User: A proline on the target, calpastatin from Actinomycetes, sits cradled by helical side chains of a 91-residue minibinder.

The target sequence is: MTDDSPDLERFVRAQDAGGTYASALTELRAGTKRGHWMWFVLPQVSGLGRSETARTYAVSGLREARAYLRHPILGPRLRECADALDALDTDDPVRVLGPVDATKLRSSMTLFELAARDPEDAAPFARVLDHFFEGRRDDATTGILGS

The starting binder is: LEEFFENEEKYPGNPGELYRRAEAGERPESIEEEAFLVVLQYLIREGRIDLASDRLTDDQRAEVKRLMRRLFELLPEGDWDYEDVLEVLAA

A model of the two together, with the target as the first chain:
């Protein structure tokens, strides 16, 4: 049932609206983000954004992030996005996402690496952090989570 | 906003430094830095500036300032997505 569950369906609805997930994945594979999807395709932990949109799609903590990874739609999609990013020839996240969204990628991958059950499940996110950020985790994210 | 531009030690004299910090994944320290980065991205993609040089010209600096003011007037909360910025700045 849903009494204790996060409302993960908000991510599914946003991603499914108007074919947005398919567009986002295409853009990631091409290496250039063009659409407005960062907030709900590569979400980050609560406390980093200021706007209503940022708060709507903020992941509340490790419990929600773990549930996100176990979700039958969202988990596979997130891993698919991570794999698409790691497959790119460029290691410059600004070229792919622009200067503002690059930091959101680092924050998102840090969150889900911490939420993963074991190193194998964490590997897609760790590879993105290695690929684009020299393995540097996002201190703002780990600070919020109390690591 | 005027205080941001007056801090030449940090920003108006070396826009490439902010862009390189973003390439490293560093979060903007303020809404003004976020706006500056987003306006720079817009102008670079329009072919109107090139960060290969160390400094903006006086005309480029004036244009950045104008676009940042417009952005704050129309989308005052920050957390901008580039596509929203395009809609505002292209008008």
């Amino acid at each position: 049932m849903t009494d204790d569950s996060p409302d993960l369906e908000r991510f599914v609805r946003a991603q499914d609206a108007g074919g947005t997930y398919a567009s986002a994945l295409t853009e990631l594979r091409a290496g250039t983000k063009r659409g407005h999807w960062m907030w709900f395709v590569l979400p980050q932990v609560s406390g980093l954004g200021r706007s209503e949109t940022a708060r709507t799609y903020a992941v509340s903590g490790l419990r929600e992030a773990r549930a996100y990874l176990r979700h039958p739609i969202l988990g596979p999609r997130l891993r698919e996005c991570a794999d698409a990013l790691d497959a790119l020839d460029t290691d410059d996240p600004v070229r792919v996402l622009g200067p503002v969204d690059a930091t959101k990628l680092r924050s998102s991958m840090t969150l889900f690496e911490l939420a993963a059950r074991d190193p194998e499940d964490a590997a897609p996110f760790a590879r993105v952090l290695d690929h684009f950020f020299e393995g540097r985790r996002d201190d703002a994210t780990t600070g919020i989570l109390g690591s | 906003l005027e205080e941001f531009f007056e801090n030449e030690e940090k920003y108006p004299g070396n826009p490439g430094e902010l862009y390189r910090r973003a390439e490293a994944g560093e979060r903007p320290e303020s809404i003004e830095e976020e706006a500056f980065l987003v306006v720079l991205q817009y102008l670079i993609r329009e072919g109107r500036i090139d960060l290969a040089s160390d400094r903006l010209t006086d005309d480029q600096r004036a244009e950045v300032k104008r676009l940042m003011r417009r952005l704050f007037e129309l989308l005052p909360e920050g957390d901008w997505d580039y596509e929203d910025v395009l809609e505002v700045l292209a008008a």

How do they meet?

Expert: That proline, target P99, lies against binder Y19, A22, L37 and Q41, while binder acids reach target K33 and R50. Every structure and verdict on binding here comes from computation, not from experiment. Each trial changes the template, meaning the best binder so far, and is judged against it.

User: Trial 1 changes L to Y at position 37 and E to V at position 83. What happens?

Expert: L37 rests on target P99, while E83 forms a salt bridge with target K33 and touches R34 and G35. The pair underperforms in silico. No reliable bound arrangement emerges, so crowding at the proline and loss of the charge pair are only possible explanations.

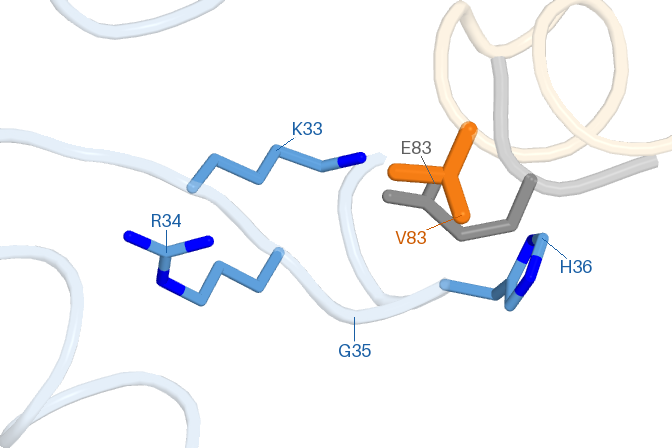
E to V at position 83, with the old side chain gray, the new one orange, and target K33, R34, G35 and H36 blue. Dashes in these pictures mark polar contacts in a single prediction; the text follows the consensus of the predictions, so the two can differ.

User: Trial 2 tries A to L at position 22 and I to S at position 31.

Expert: A22 sits against target P99, and I31 grazes target R50. This variant underperforms in silico and cannot be placed with confidence. Leucine may fit less neatly, or serine may weaken its helix.

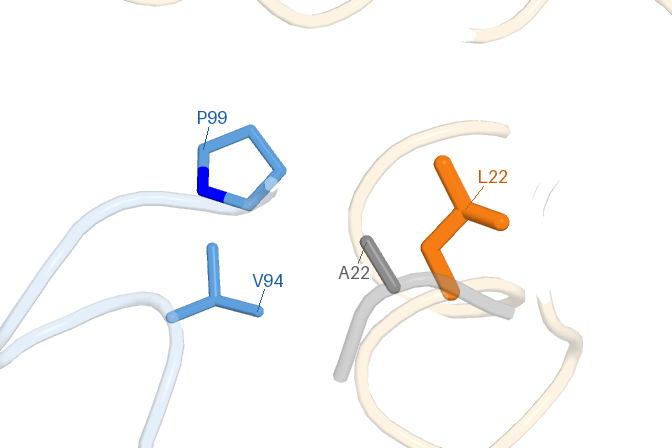
A to L at position 22, beside target V94 and P99.

User: What about trial 3, A to R at position 24 and E to A at position 34?

Expert: A24 makes a backbone hydrogen bond to target R136; E34 pairs with target R50 and touches V100. In silico, the combination underperforms, leaving its contacts uncertain. An arginine near target R136 could be repelled, but neither change is tested alone.

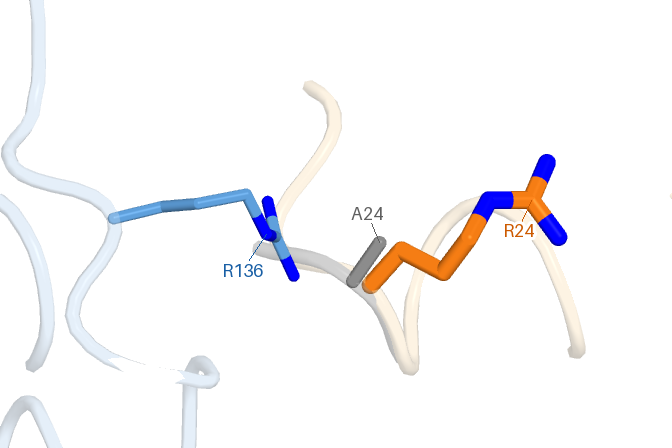
A to R at position 24, near target R136.

User: Trial 4 has Y to L at position 19 and D to N at position 81.

Expert: Y19 covers target V94 and P99. D81 pairs with target K33 and hydrogen-bonds to H36, though it lies near the target's like-charged D101. The result underperforms in silico, with no dependable placement. Losing the ring or the salt bridge may cost more than easing the repulsion gains.

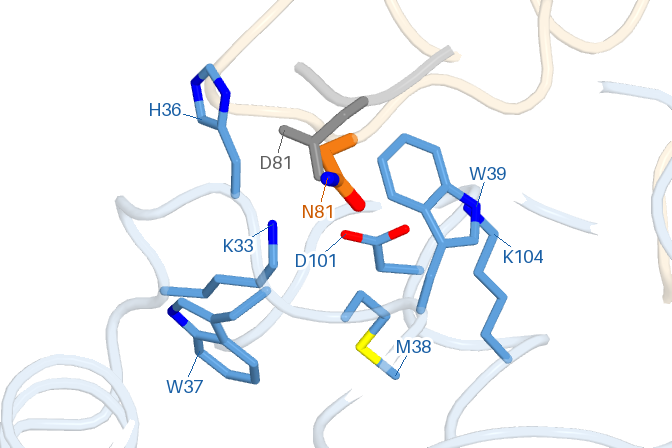
D to N at position 81, among target residues including K33, H36 and D101.

User: And trial 5, E to K at position 34 with E to Y at position 77?

Expert: E34 pairs with target R50, and E77 only brushes target R50, S51 and E52. Together the changes underperform in silico. The geometry is unresolved, but removing acids and adding lysine plausibly makes the approach to that arginine less favorable.

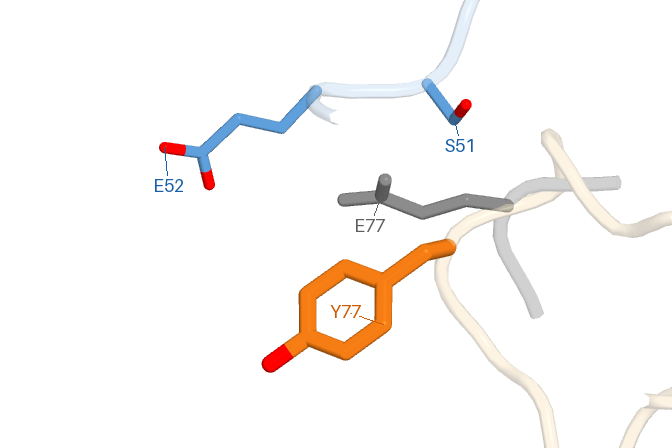
E to Y at position 77, overlaid on the template's pose near target S51 and E52.

User: Trial 6 combines E to D at position 23, R to M at position 45 and D to T at position 79.

Expert: E23 touches target V94 near the acidic D92, and R45 has no steady partner. D79 lies against target W39 and G49, pairs with R50 and hydrogen-bonds to the backbone of R50 and S51. This set underperforms in silico and finds no clear position. Threonine probably cannot reproduce the aspartate's network, though the other changes may contribute.

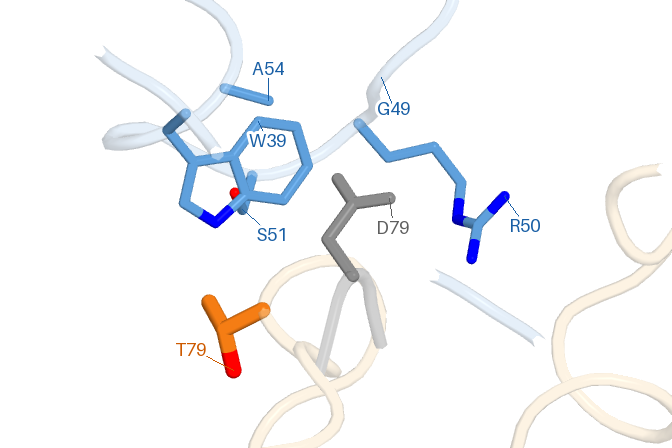
D to T at position 79, overlaid on the template's pose near target W39, G49, R50 and S51.

User: Trial 7 makes E to Q at position 23 and F to L at position 72.

Expert: E23 holds its negative charge near target D92, while F72 makes no lasting target contact. The variant outperforms the template in silico and replaces it. Q23 hydrogen-bonds to target D92 and still touches V94; L72 stays off the interface. Turning repulsion into a hydrogen bond is the likely benefit, although L72 could matter indirectly.

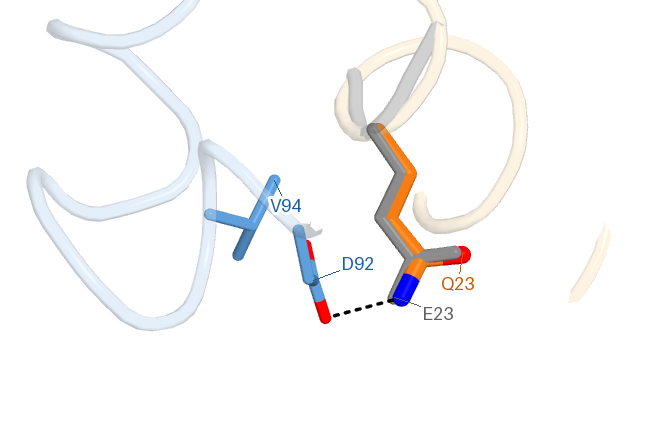
E to Q at position 23, beside target D92 and V94.

User: How does trial 8 fare, with A to R at position 22 and E to S at position 34?

Expert: A22 meets target P99, and E34 meets target R50 and V100. The design underperforms in silico by a wide margin. Without a trustworthy complex, one guess is that a long, charged arginine suits the nonpolar proline patch poorly.

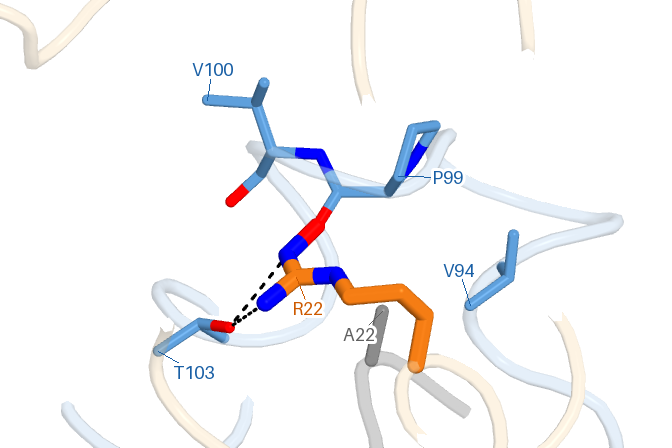
A to R at position 22, near target V94, P99, V100 and T103.

User: Trial 9 brings Q to L at position 23, A to Q at position 24 and E to I at position 34.

Expert: These residues engage target D92, R136 and R50, respectively. In silico this design underperforms heavily, and its docking is uncertain. Leucine's side chain cannot hydrogen-bond to target D92, which may be part of the cost.

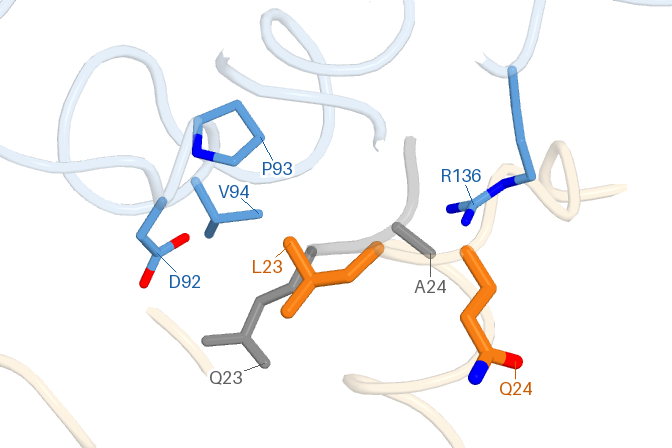
Q to L at position 23 and A to Q at position 24, with target D92, P93, V94 and R136.

User: Trial 10 pairs A to L at position 22 with E to I at position 83.

Expert: In this template, A22 touches target P99 and E83 touches target R34. The pair underperforms in silico. L22 keeps the proline contact, I83 spreads over target R34, G35 and H36, and binder Y19 gains a hydrogen bond to target D92. However, binder Q23 leaves target V94, so the added bulk may shift the fit.

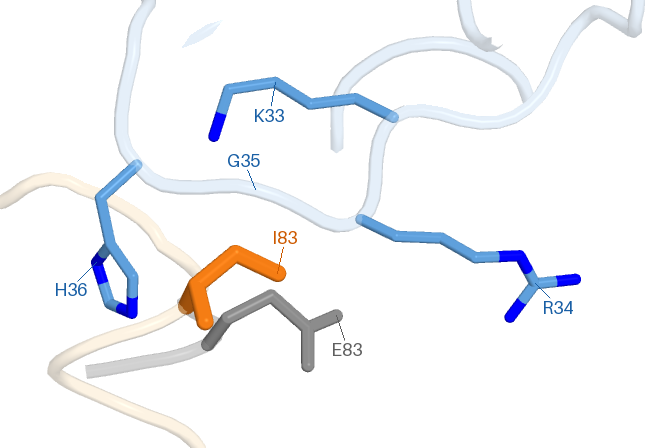
E to I at position 83, beside target K33, R34, G35 and H36.

User: What of trial 11, Q to Y at position 23 and R to L at position 27?

Expert: Q23 hydrogen-bonds to target D92, while R27 bonds to target Q44 and S107 and leans on L48. The variant underperforms sharply in silico, with no credible placement. Leucine lacks arginine's polar tip, and tyrosine may be too bulky to stand in for glutamine.

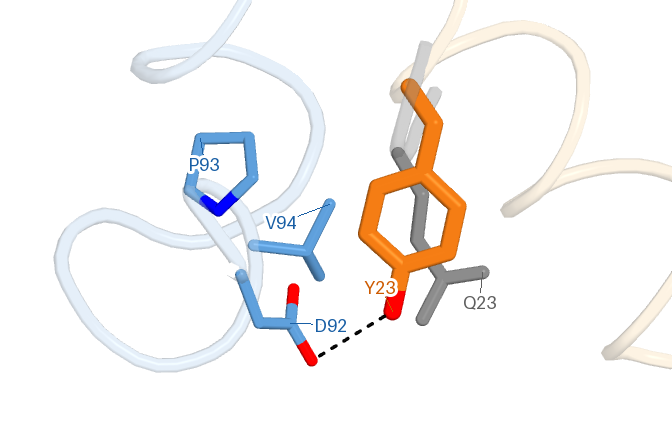
Q to Y at position 23, near target D92, P93 and V94.

User: Trial 12 changes W to Y at position 80 and V to A at position 85.

Expert: W80 skims target V100, D101 and K104; V85 has no stable target contact. This pair outperforms in silico and is carried forward. Y80 makes a backbone hydrogen bond to target K104, while A85 remains out of contact. Binder Y82 settles on target G98 and P99, and binder E87 bonds to target H36. Smaller side chains may let this segment seat more closely.

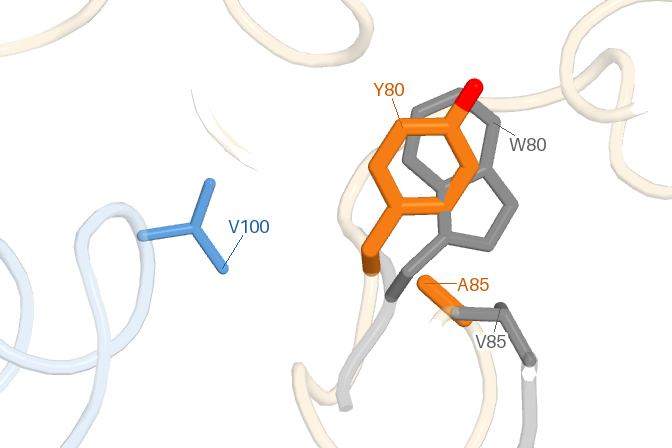
W to Y at position 80 and V to A at position 85, with target V100.

User: Trial 13 has P to G at position 28 and Q to E at position 41.

Expert: P28 just reaches target T103, and Q41 lies on target P99. Outperforming in silico, this design becomes the template. G28 has no steady contact, but E41 spans target V94 and P99, and binder R45 now hydrogen-bonds to the backbone of target V94 and R95. The bond to target K104 passes from binder Y80 to D79. Perhaps E41 orients R45, one helical turn away, or glycine relaxes its loop.

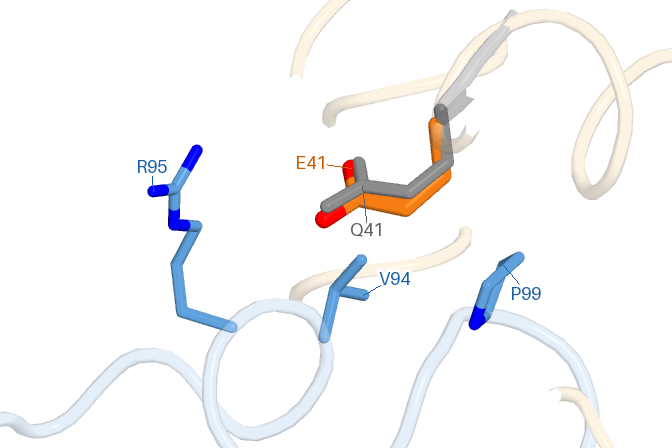
Q to E at position 41, beside target V94, R95 and P99.

User: Trial 14 tries A to S at position 22, A to V at position 24 and E to A at position 77.

Expert: A22 touches target P99, A24 bonds to target R136, and E77 rests on target S51 with a backbone hydrogen bond to R50. These changes underperform in silico. S22 and V24 make only glancing contacts, and A77 retains just the backbone bond. A new salt bridge from binder E26 to target R136, among other gains, apparently fails to compensate.

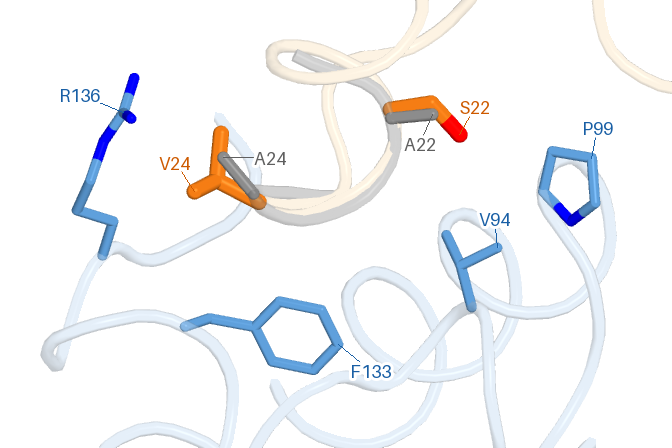
A to V at position 24 and A to S at position 22, with target V94, P99, F133 and R136.

User: And trial 15, A to V at position 22 with D to Q at position 79?

Expert: A22 adjoins target P99, and D79 engages target G49, R50, S51 and K104. Here the design underperforms greatly in silico, and no convincing complex forms. Glutamine may be too long for the aspartate's hydrogen bonds, while branched valine may crowd the proline.

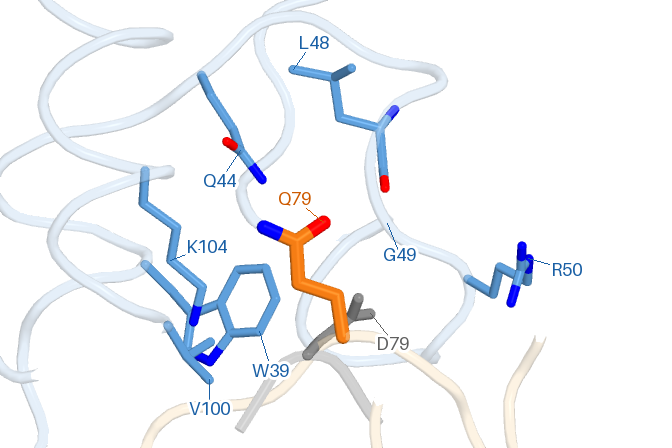
D to Q at position 79, among target residues including W39, G49, R50 and K104.

User: Trial 16 makes E to A at position 34, D to G at position 54 and E to A at position 83.

Expert: E34 pairs with target R50, D54 has no regular partner, and E83 lies along target R34, G35 and H36. The trio outperforms in silico, giving a new template. A34 grazes target V100, G54 stays clear, and A83 touches target G35 and H36. Binder V38 and Y80 close onto target V100, and Y80 regains its bond to target K104. The salt bridges from binder positions 34 and 79 to target R50 disappear, so closer packing may outweigh them. A34 also appears in trial 3, a reminder that a change's fate depends on its company.

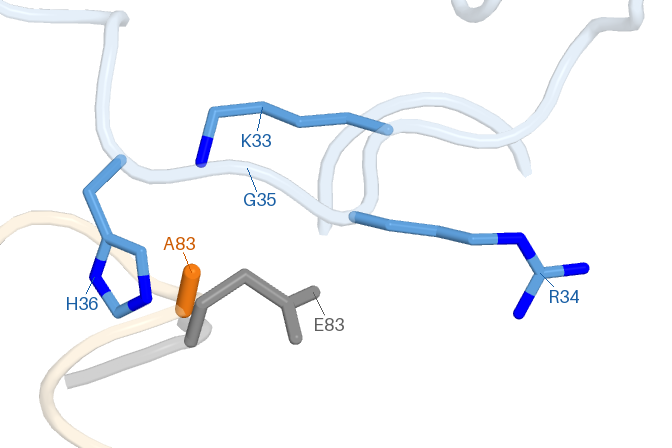
E to A at position 83, beside target K33, R34, G35 and H36.

User: Trial 17 combines R to N at position 45, E to D at position 77 and Y to W at position 80.

Expert: R45 bonds to the backbone of target V94 and R95, E77 meets target R50 and S51, and Y80 meets target V100 and K104. In silico, the variant underperforms severely. N45 loses contact and D77 keeps only target S51, while W80 preserves the tyrosine's contacts. The lost hydrogen bonds at positions 45 and 77 seem the likelier cause.

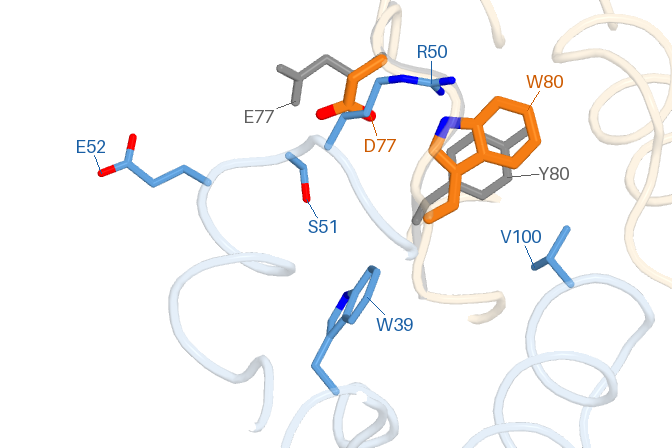
Y to W at position 80 and E to D at position 77, with target W39, R50, S51, E52 and V100.

User: Trial 18 changes E to N at position 41 and R to F at position 45.

Expert: E41 covers target V94 and P99, beside R45's bonds to the target backbone. By a large margin, the pair underperforms in silico. N41 reaches only target P99, and F45 has no steady contact. Phenylalanine's ring cannot donate those hydrogen bonds, again suggesting that the arginine matters.

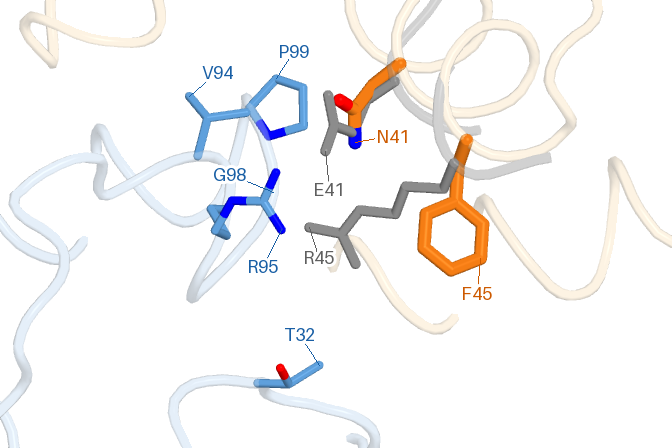
E to N at position 41 and R to F at position 45, near target V94, R95, G98 and P99.

User: Which design is best overall, and what does this target want?

Expert: The design from trial 16, which also carries the changes from trials 7, 12 and 13, far outperforms the start in silico.

Its sequence is: LEEFFENEEKYPGNPGELYRRAQAGERGESIEEAAFLVVLEYLIREGRIDLASGRLTDDQRAEVKRLMRRLLELLPEGDYDYADALEVLAA

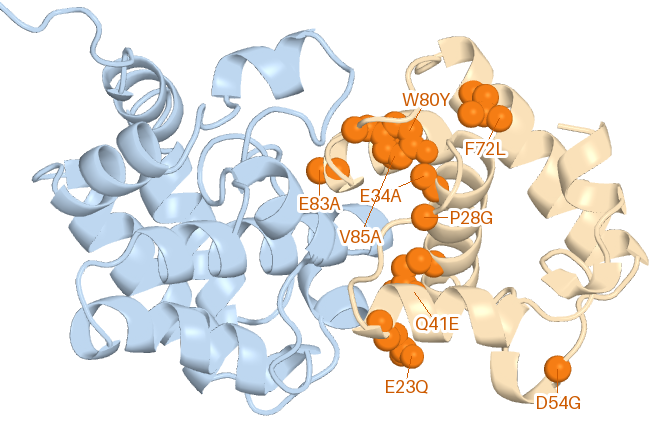
The whole final complex, with the target pale blue, the binder pale orange and side chains that differ from the start as orange spheres.

The predictions favor close packing over target V94, P99 and V100, supplied by binder Y19, L37, V38, E41, Y80 and Y82. Around that patch they favor polar side chains with the reach to hydrogen-bond: binder Q23 to target D92, binder R27 to target S107 alongside a salt bridge to D138, and binder R45 to the backbone of target V94 and R95. Short acids suit the target's loops, with binder D79 at target R50 and S51, and binder D81 at target K33 and H36.

They also favor alanine at binder positions 22 and 24, and accept it at 34 and 83, where the starting salt bridges appear dispensable. They argue against enlarging positions 22 and 24, putting an acid at 23, or replacing binder R27, R45, D79 or D81. Because the changes come in groups, each single-position preference remains an inference about predicted binding.